Designing a minibinder against a GIY-YIG domain-containing protein

The target is a GIY-YIG domain-containing protein: MKTYFVYIVKCKDNSFYTGVTSNLELRIDQHNFGIKPDSYTFKRRPVELVWSEGFSQVDQAILWEKKIKGWSRRKKIALIESNWDDLVLFSKNYTQFGNKINE

The starting minibinder is: MSEEEQKERMKVMIEFLSKYPNDPEAKEFIKLAEEFLKNPSDEEFNKLQEMLPKTLDYILDSQ

Modelled complex:
């Protein structure tokens, strides 16, 4: 059974970057090694993983990555602080998609 | 799933896969998904959904 991760890193400039990967630890190391000089994170290293969620279906991970990427900074901070109650209040989609690897 | 939701999902997948313009499987998926957007049906949506895991796994694994 394969897990896909949607994640948020906090960059050196305090901006957030949202991504999706099949291997979370490797992907964060790649950001910090700077293997892609054209990436958003390259000039903003080091980056720190501040949130992630696992998905059992890859299309769900990509849909959620797109959605989270478009959130305001306030909503991203609520997610990062593990405020599931606030997130449920702001968005019902988390009860359907976000908290269970086996969805 | 409503037809509107089906279309939105395919638009998101087209956007994601468009980042890989030289990948033949991404190109093929985009072509079929654009045809779906012109002529939606549950049958074509289900076919596209079955294609997605292979196409997306390859791309995510090659990052």
């Amino acid at each position: 059974m394969k897990t896909y991760f949607v994640y948020i890193v906090k960059c050196k400039d305090n901006s957030f970057y949202t991504g999706v990967t099949s291997n979370l630890e490797l992907r964060i190391d790649q950001h910090n090694f700077g293997i892609k000089p054209d990436s958003y994170t390259f000039k903003r290293r080091p980056v720190e993983l501040v949130w992630s969620e696992g998905f059992s279906q890859v299309d769900q991970a990509i849909l959620w990555e797109k959605k989270i990427k478009g959130w305001s900074r306030r909503k991203k901070i609520a997610l990062i602080e593990s405020n599931w109650d606030d997130l449920v209040l702001f968005s019902k989609n988390y009860t359907q998609f976000g908290n269970k690897i086996n969805e | 799933m409503s037809e509107e939701e089906q279309k939105e999902r395919m638009k998101v997948m087209i956007e994601f896969l468009s980042k890989y313009p030289n990948d033949p499987e991404a190109k093929e998926f985009i072509k079929l998904a654009e045809e779906f957007l012109k002529n939606p049906s549950d049958e074509e949506f289900n076919k596209l959904q079955e294609m997605l895991p292979k196409t997306l796994d390859y791309i995510l694994d090659s990052q």

Nothing here is measured in an assay; all structures and effects on binding are a model's predictions.

1. The first change is L60Y, in helix 3 of the binder, where Leu60 only grazes the target's Tyr4, Val20 and Ser22. The variant ranks far worse than the starting design, which remains the current lead. The model cannot place it reliably on the target, so a poor fit for the larger ring is only a guess.

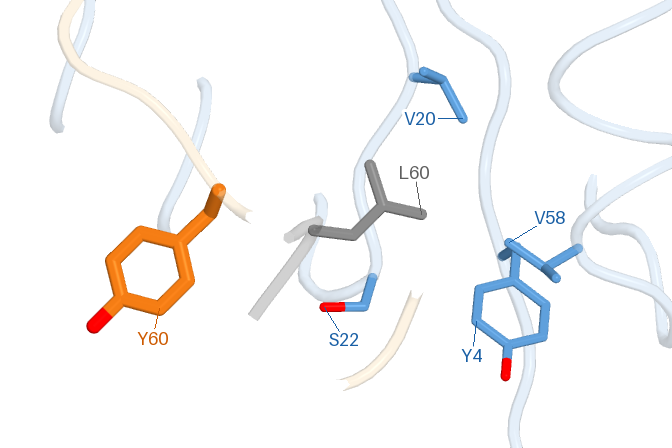
L60Y overlaid on the earlier pose near target Tyr4, Val20 and Ser22, with the old side chain gray, the new one orange and target residues blue. The close-ups each come from a single predicted structure, whose polar contacts are dashed; the description keeps to bonds found in a majority of the models.

2. E15K reverses a charge in helix 1, where the binder's Glu15 forms a salt bridge with target Lys66. This is computed to be very unfavorable. No dependable binding mode emerges, plausibly because an attraction to Lys66 becomes a repulsion.

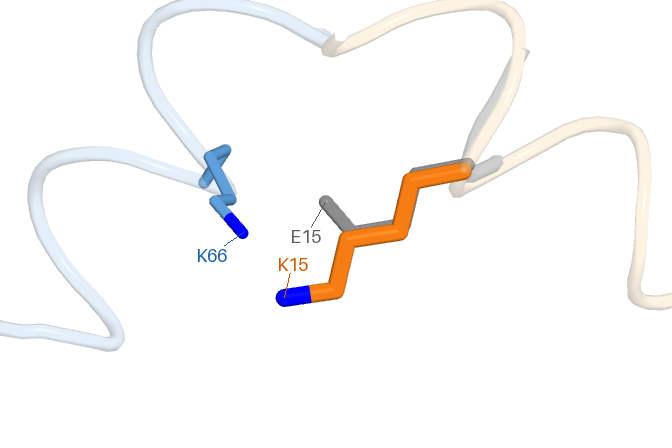
E15K overlaid on the earlier pose, beside target Lys66.

3. R9K and F16L come together in helix 1. Binder Arg9 pairs with target Asp59 and rests against Leu63, while binder Phe16 lies on the target's Val20 and Ile62. The variant ranks far worse, and its position on the target is uncertain. Preserving charge and hydrophobicity is apparently not enough, though either change could be responsible.

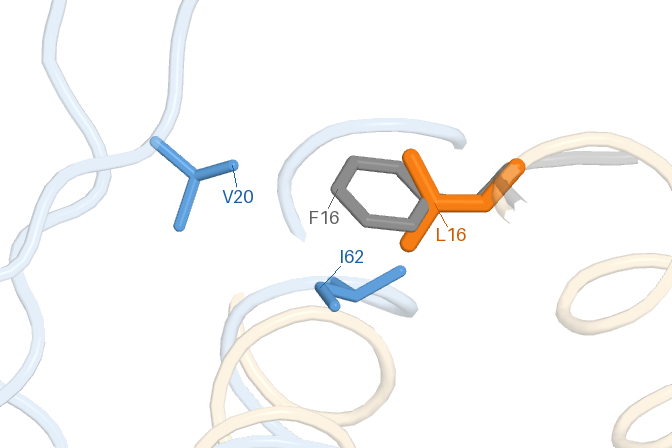
F16L overlaid on the earlier pose, with target Val20 and Ile62.

4. F16I and L56M alter the binder's hydrophobic contacts around target Ile62. Phe16 also meets target Val20, and Leu56, in helix 3, meets target Val58. The pair is computed to be strongly unfavorable. With no trustworthy complex to inspect, a loss of shape complementarity is a possible but unconfirmed cause.

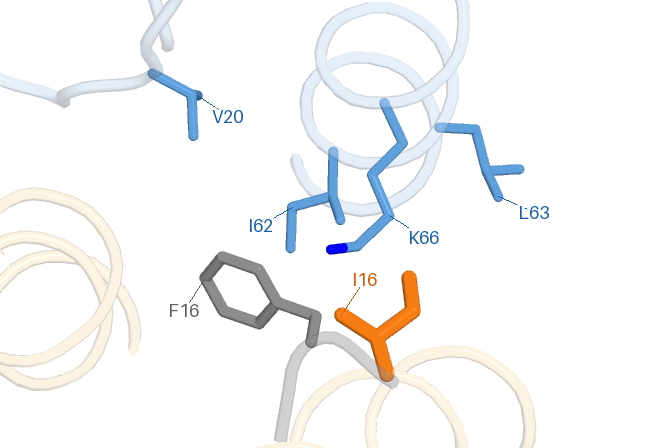
F16I with target Val20, Ile62, Leu63 and Lys66.

5. D57F and L60F put aromatic rings on helix 3. Binder Asp57 lies against target Tyr4 and hydrogen-bonds to it, and binder Leu60 brushes the same area. This variant ranks far worse and finds no convincing placement. The missing hydrogen-bonding group, the added bulk or both may be the reason.

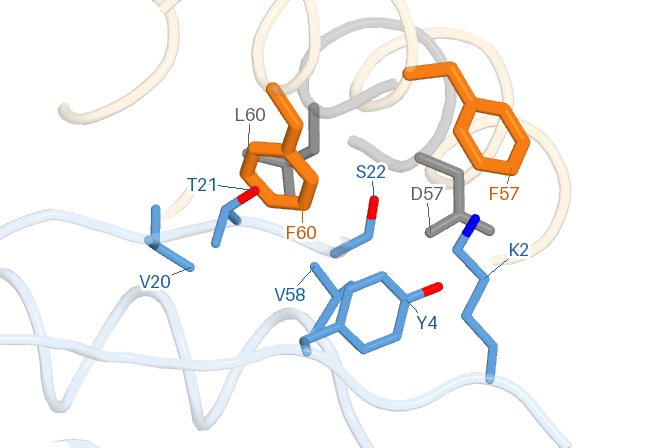
D57F and L60F near target Lys2, Tyr4, Val20 and Ser22.

6. M13V shortens a helix 1 side chain that lies across the target's Asp59, Ile62 and Leu63. It ranks worse, leaving the starting design as the current lead. Valine scarcely reaches Asp59 and Ile62, and the binder's Arg9, Leu56 and Gln63 lose contact with target Leu63, Ile62 and Arg27, respectively. Methionine's reach probably helps seat the helix.

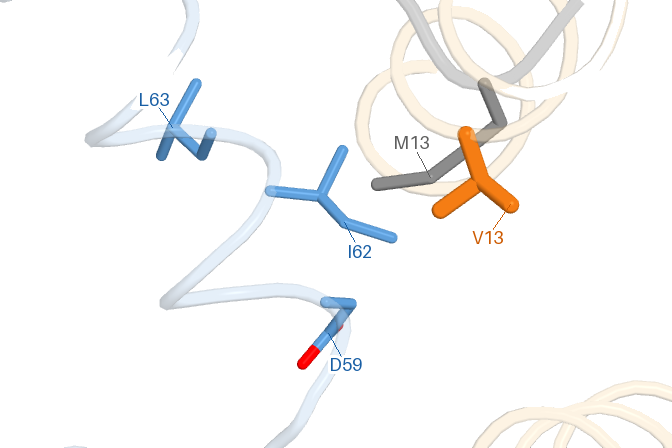
M13V facing target Asp59, Ile62 and Leu63.

7. E15W replaces the binder's partner for target Lys66, and L56F enlarges the leucine resting on target Val58 and Ile62. The variant ranks better and becomes the current lead, carrying both changes forward. Trp15 lies along target Lys66 and Lys69, while Phe56 keeps the leucine's contacts and adds target Tyr4, Val20 and Thr21. Binder Gln63 leaves target Arg27. An indole can cover the hydrocarbon stems of lysines, and a phenyl ring spans more surface than leucine, so broader burial may outweigh the lost salt bridge. Neither change can be credited alone.

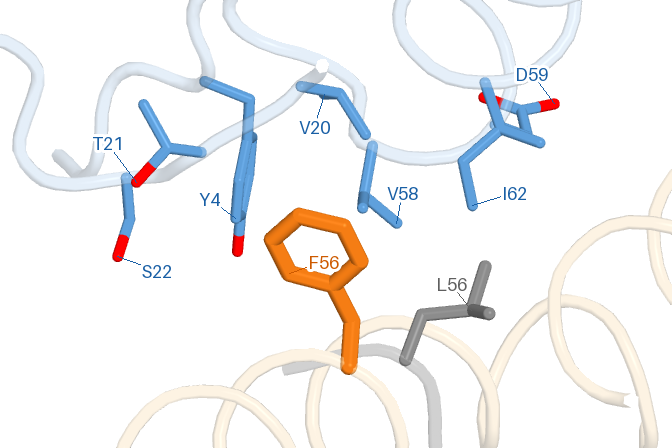
L56F among target Tyr4, Val20, Thr21, Val58 and Ile62.

8. V12A trims a helix 1 residue that touches the target's Leu63 and Lys66. The change is computed to be favorable and joins the current lead. Ala12 sits against target Ile62 and Leu63. Binder Glu8 now touches Leu63 and forms a salt bridge with target Lys67, and binder Arg9 gains a hydrogen bond to target Gln57. In exchange, binder Met13 loses target Ile62 and Leu63, and binder Phe16 loses target Glu65. The small side chain likely lets helix 1 settle where its polar groups find partners.

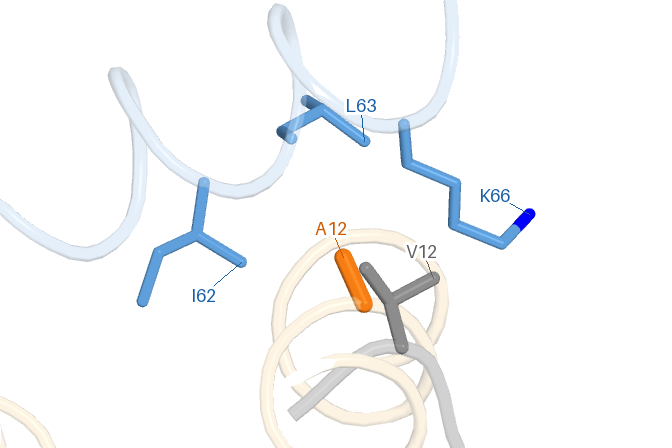
V12A with target Ile62, Leu63 and Lys66.

9. R9A removes the arginine that engages target Gln57, Asp59 and Gln60, and F56L removes the ring covering target Tyr4, Val20, Thr21, Val58 and Ile62. Against the current lead, the result ranks far worse. Ala9 hardly meets Asp59, Leu56 retains only Val58 and Ile62, and binder Pro53 loses Val58. New contacts from binder Asp57 and Leu60 to target Tyr4 apparently cannot compensate for shrinking both side chains.

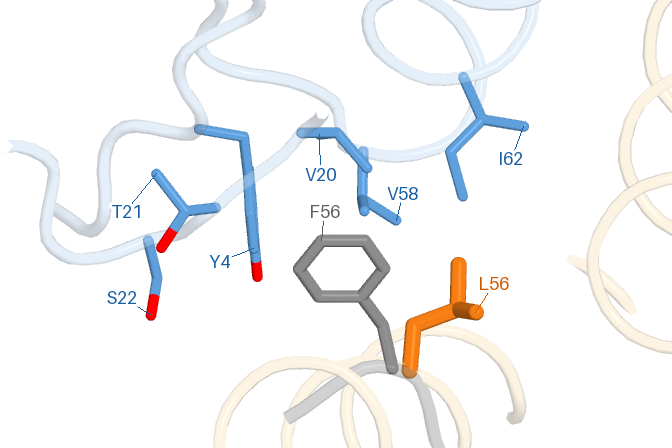
F56L with target Tyr4, Val20, Thr21, Val58 and Ile62.

10. R9D reverses the charge paired with target Asp59, while D57E lengthens an acid that, in the current lead, forms a salt bridge with target Lys2. The combination is computed to be very unfavorable. Glu57 keeps that bridge and adds a hydrogen bond to target Tyr4, but Asp9 sits against the like-charged Asp59, and binder Glu8 loses target Leu63 and Lys67. Repulsion at position 9 is the likelier cause, although it is not isolated here.

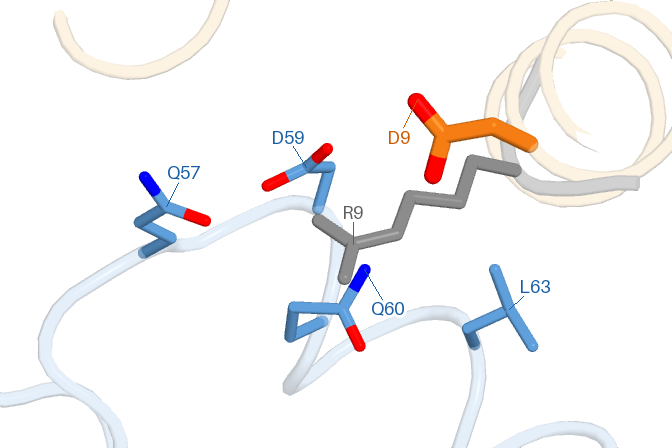
R9D near target Gln57, Asp59, Gln60 and Leu63.

11. Q49W changes a helix 3 glutamine that touches target Asp59 and hydrogen-bonds to it. The variant ranks far worse. Tryptophan still touches Asp59 but makes no hydrogen bond, and the links from binder Glu8 to target Lys67 and binder Arg9 to target Gln57 disappear. Despite some new packing nearby, the bulky ring seems to suit the carboxylate less than an amide does and to unsettle helix 1.

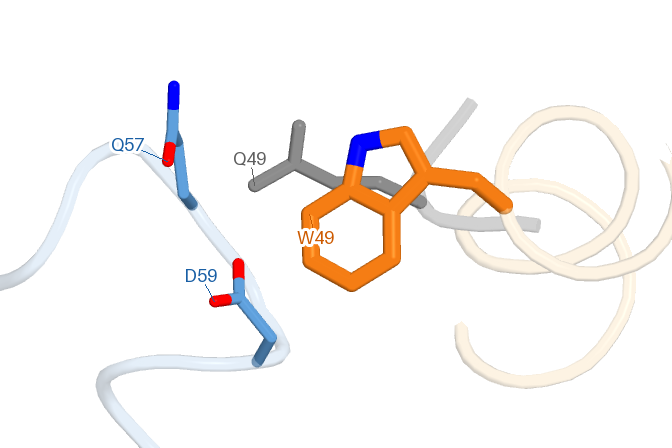
Q49W beside target Gln57 and Asp59.

12. A12L enlarges the residue against target Ile62 and Leu63, and D57I removes the acid paired with target Lys2. Together they rank far worse, with no reliable arrangement of the complex. Crowding at position 12 would agree with variant 8, but losing the charge at position 57 could matter too.

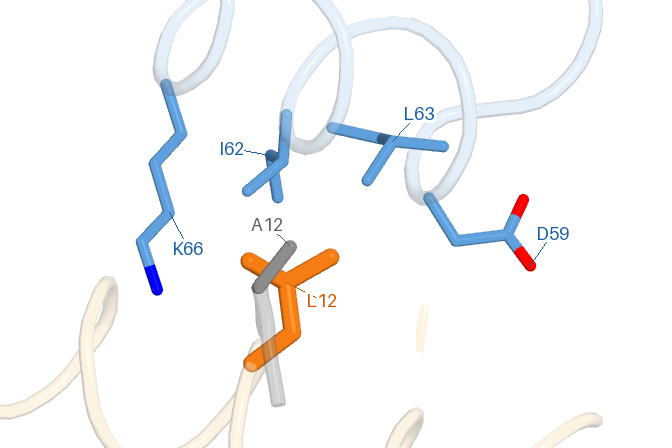
A12L with target Asp59, Ile62, Leu63 and Lys66.

13. M13N alters the methionine resting on target Asp59, and F56W alters the ring spanning the target patch from Tyr4 to Ile62. The computed effect is strongly unfavorable. Asn13 makes only glancing contact with Asp59 and Ile62, while Trp56 holds target Val58 and Ile62 but misses Tyr4, Val20 and Thr21. Asparagine may be too short, like valine before it, and the indole may be too large to lie as the phenyl does.

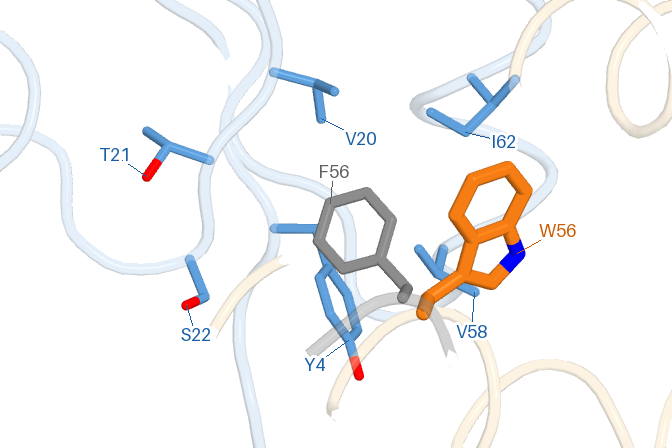
F56W among target Tyr4, Val20, Thr21, Val58 and Ile62.

14. R9F, on its own, replaces the arginine that hydrogen-bonds to target Gln57, pairs with Asp59 and touches Gln60. It ranks far worse. Phe9 leans on target Asp59 and Leu63 without polar bonds, and binder Glu8 again loses its contacts. This suggests that bulk cannot substitute for arginine's charge and hydrogen bonding.

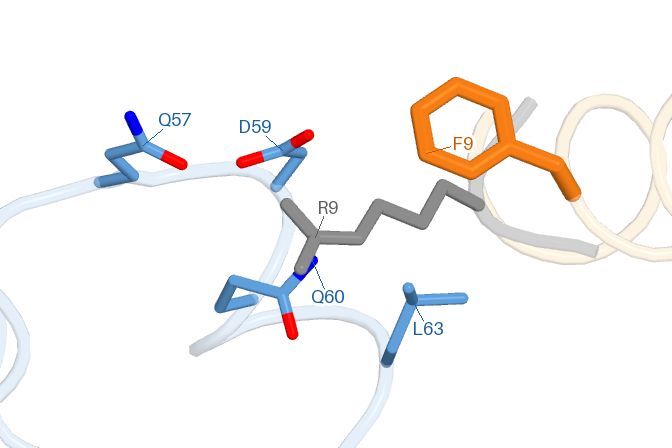
R9F near target Gln57, Asp59, Gln60 and Leu63.

15. A12M lengthens the side chain facing target Ile62 and Leu63, and F45L changes a helix 3 residue that just skims target Asp59. The pair is computed to be very unfavorable, and the model settles on no credible complex. Crowding at position 12 is again plausible, though Phe45 might also support the binder's own fold.

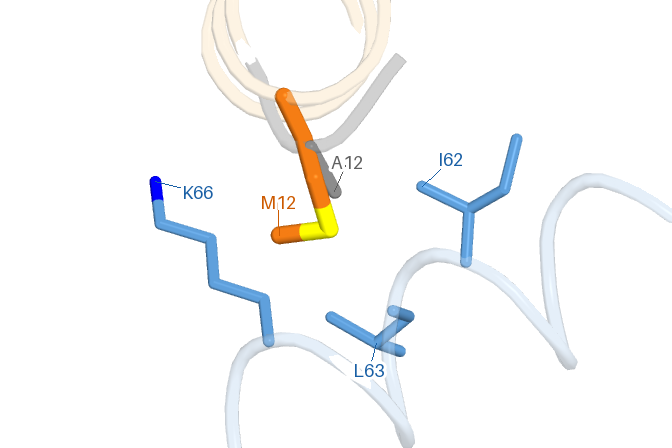
A12M with target Ile62, Leu63 and Lys66.

16. A12V restores valine where alanine meets target Ile62 and Leu63, and W15A removes the ring lying along target Glu65, Lys66 and Lys69. This variant ranks far worse. Val12 returns to Leu63 and Lys66, Ala15 makes no lasting contact, and the polar links gained in variant 8 vanish. Valine has already ranked below alanine here, and uncovering the lysines probably adds to the cost.

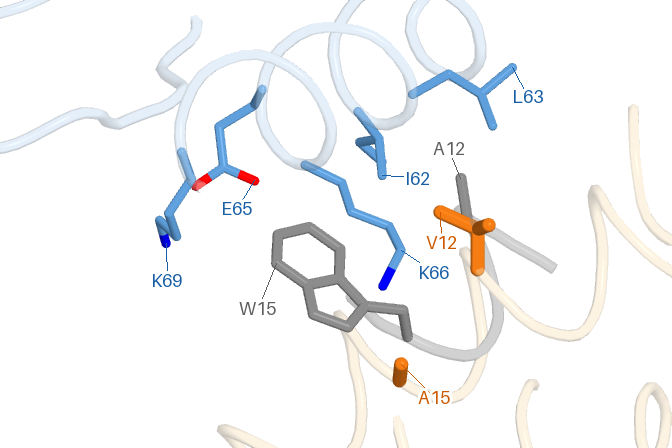
A12V and W15A with target Ile62, Leu63, Glu65, Lys66 and Lys69.

The best design overall is variant 8, which carries V12A, E15W and L56F, ranks far better than the start and has a confidently predicted interface: MSEEEQKERMKAMIWFLSKYPNDPEAKEFIKLAEEFLKNPSDEEFNKLQEMLPKTFDYILDSQ

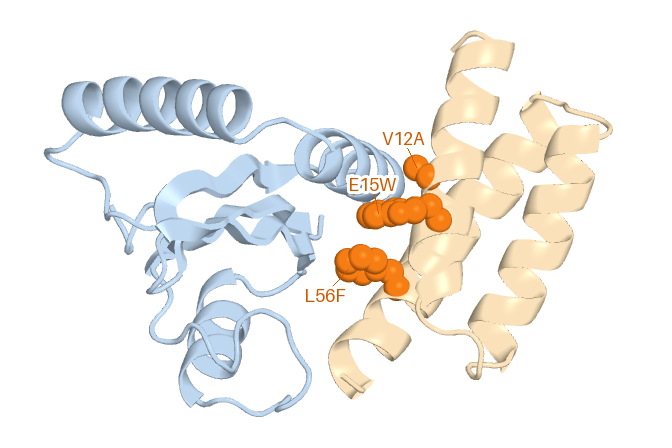
The final complex, with the target pale blue, the binder pale orange and side chains that differ from the start as orange spheres.

The predictions favor a binder that covers the target's hydrophobic surface with side chains of well-matched size. On helix 1, that means a small alanine at position 12 against target Ile62 and Leu63, a long methionine at 13, and Phe16 retained over target Val20 and Ile62. The aromatic pair Trp15 and Phe56, introduced together, extends the coverage to the target's Lys66 and Lys69 from helix 1 and to its patch around Tyr4 and Val58 from helix 3.

Around this core, the predictions favor complementary polar partners: binder Arg9 and Gln49 for target Asp59, binder Glu8 for target Lys67, and an acid at binder position 57 for target Lys2. They disfavor trading Asp59's partners for aromatic rings, shortening position 13, and placing like charges opposite target Asp59 or Lys66. Rings at position 60, larger residues at 12 and tryptophan at 56 also appear in lower-ranking designs, though much of that evidence comes from paired changes.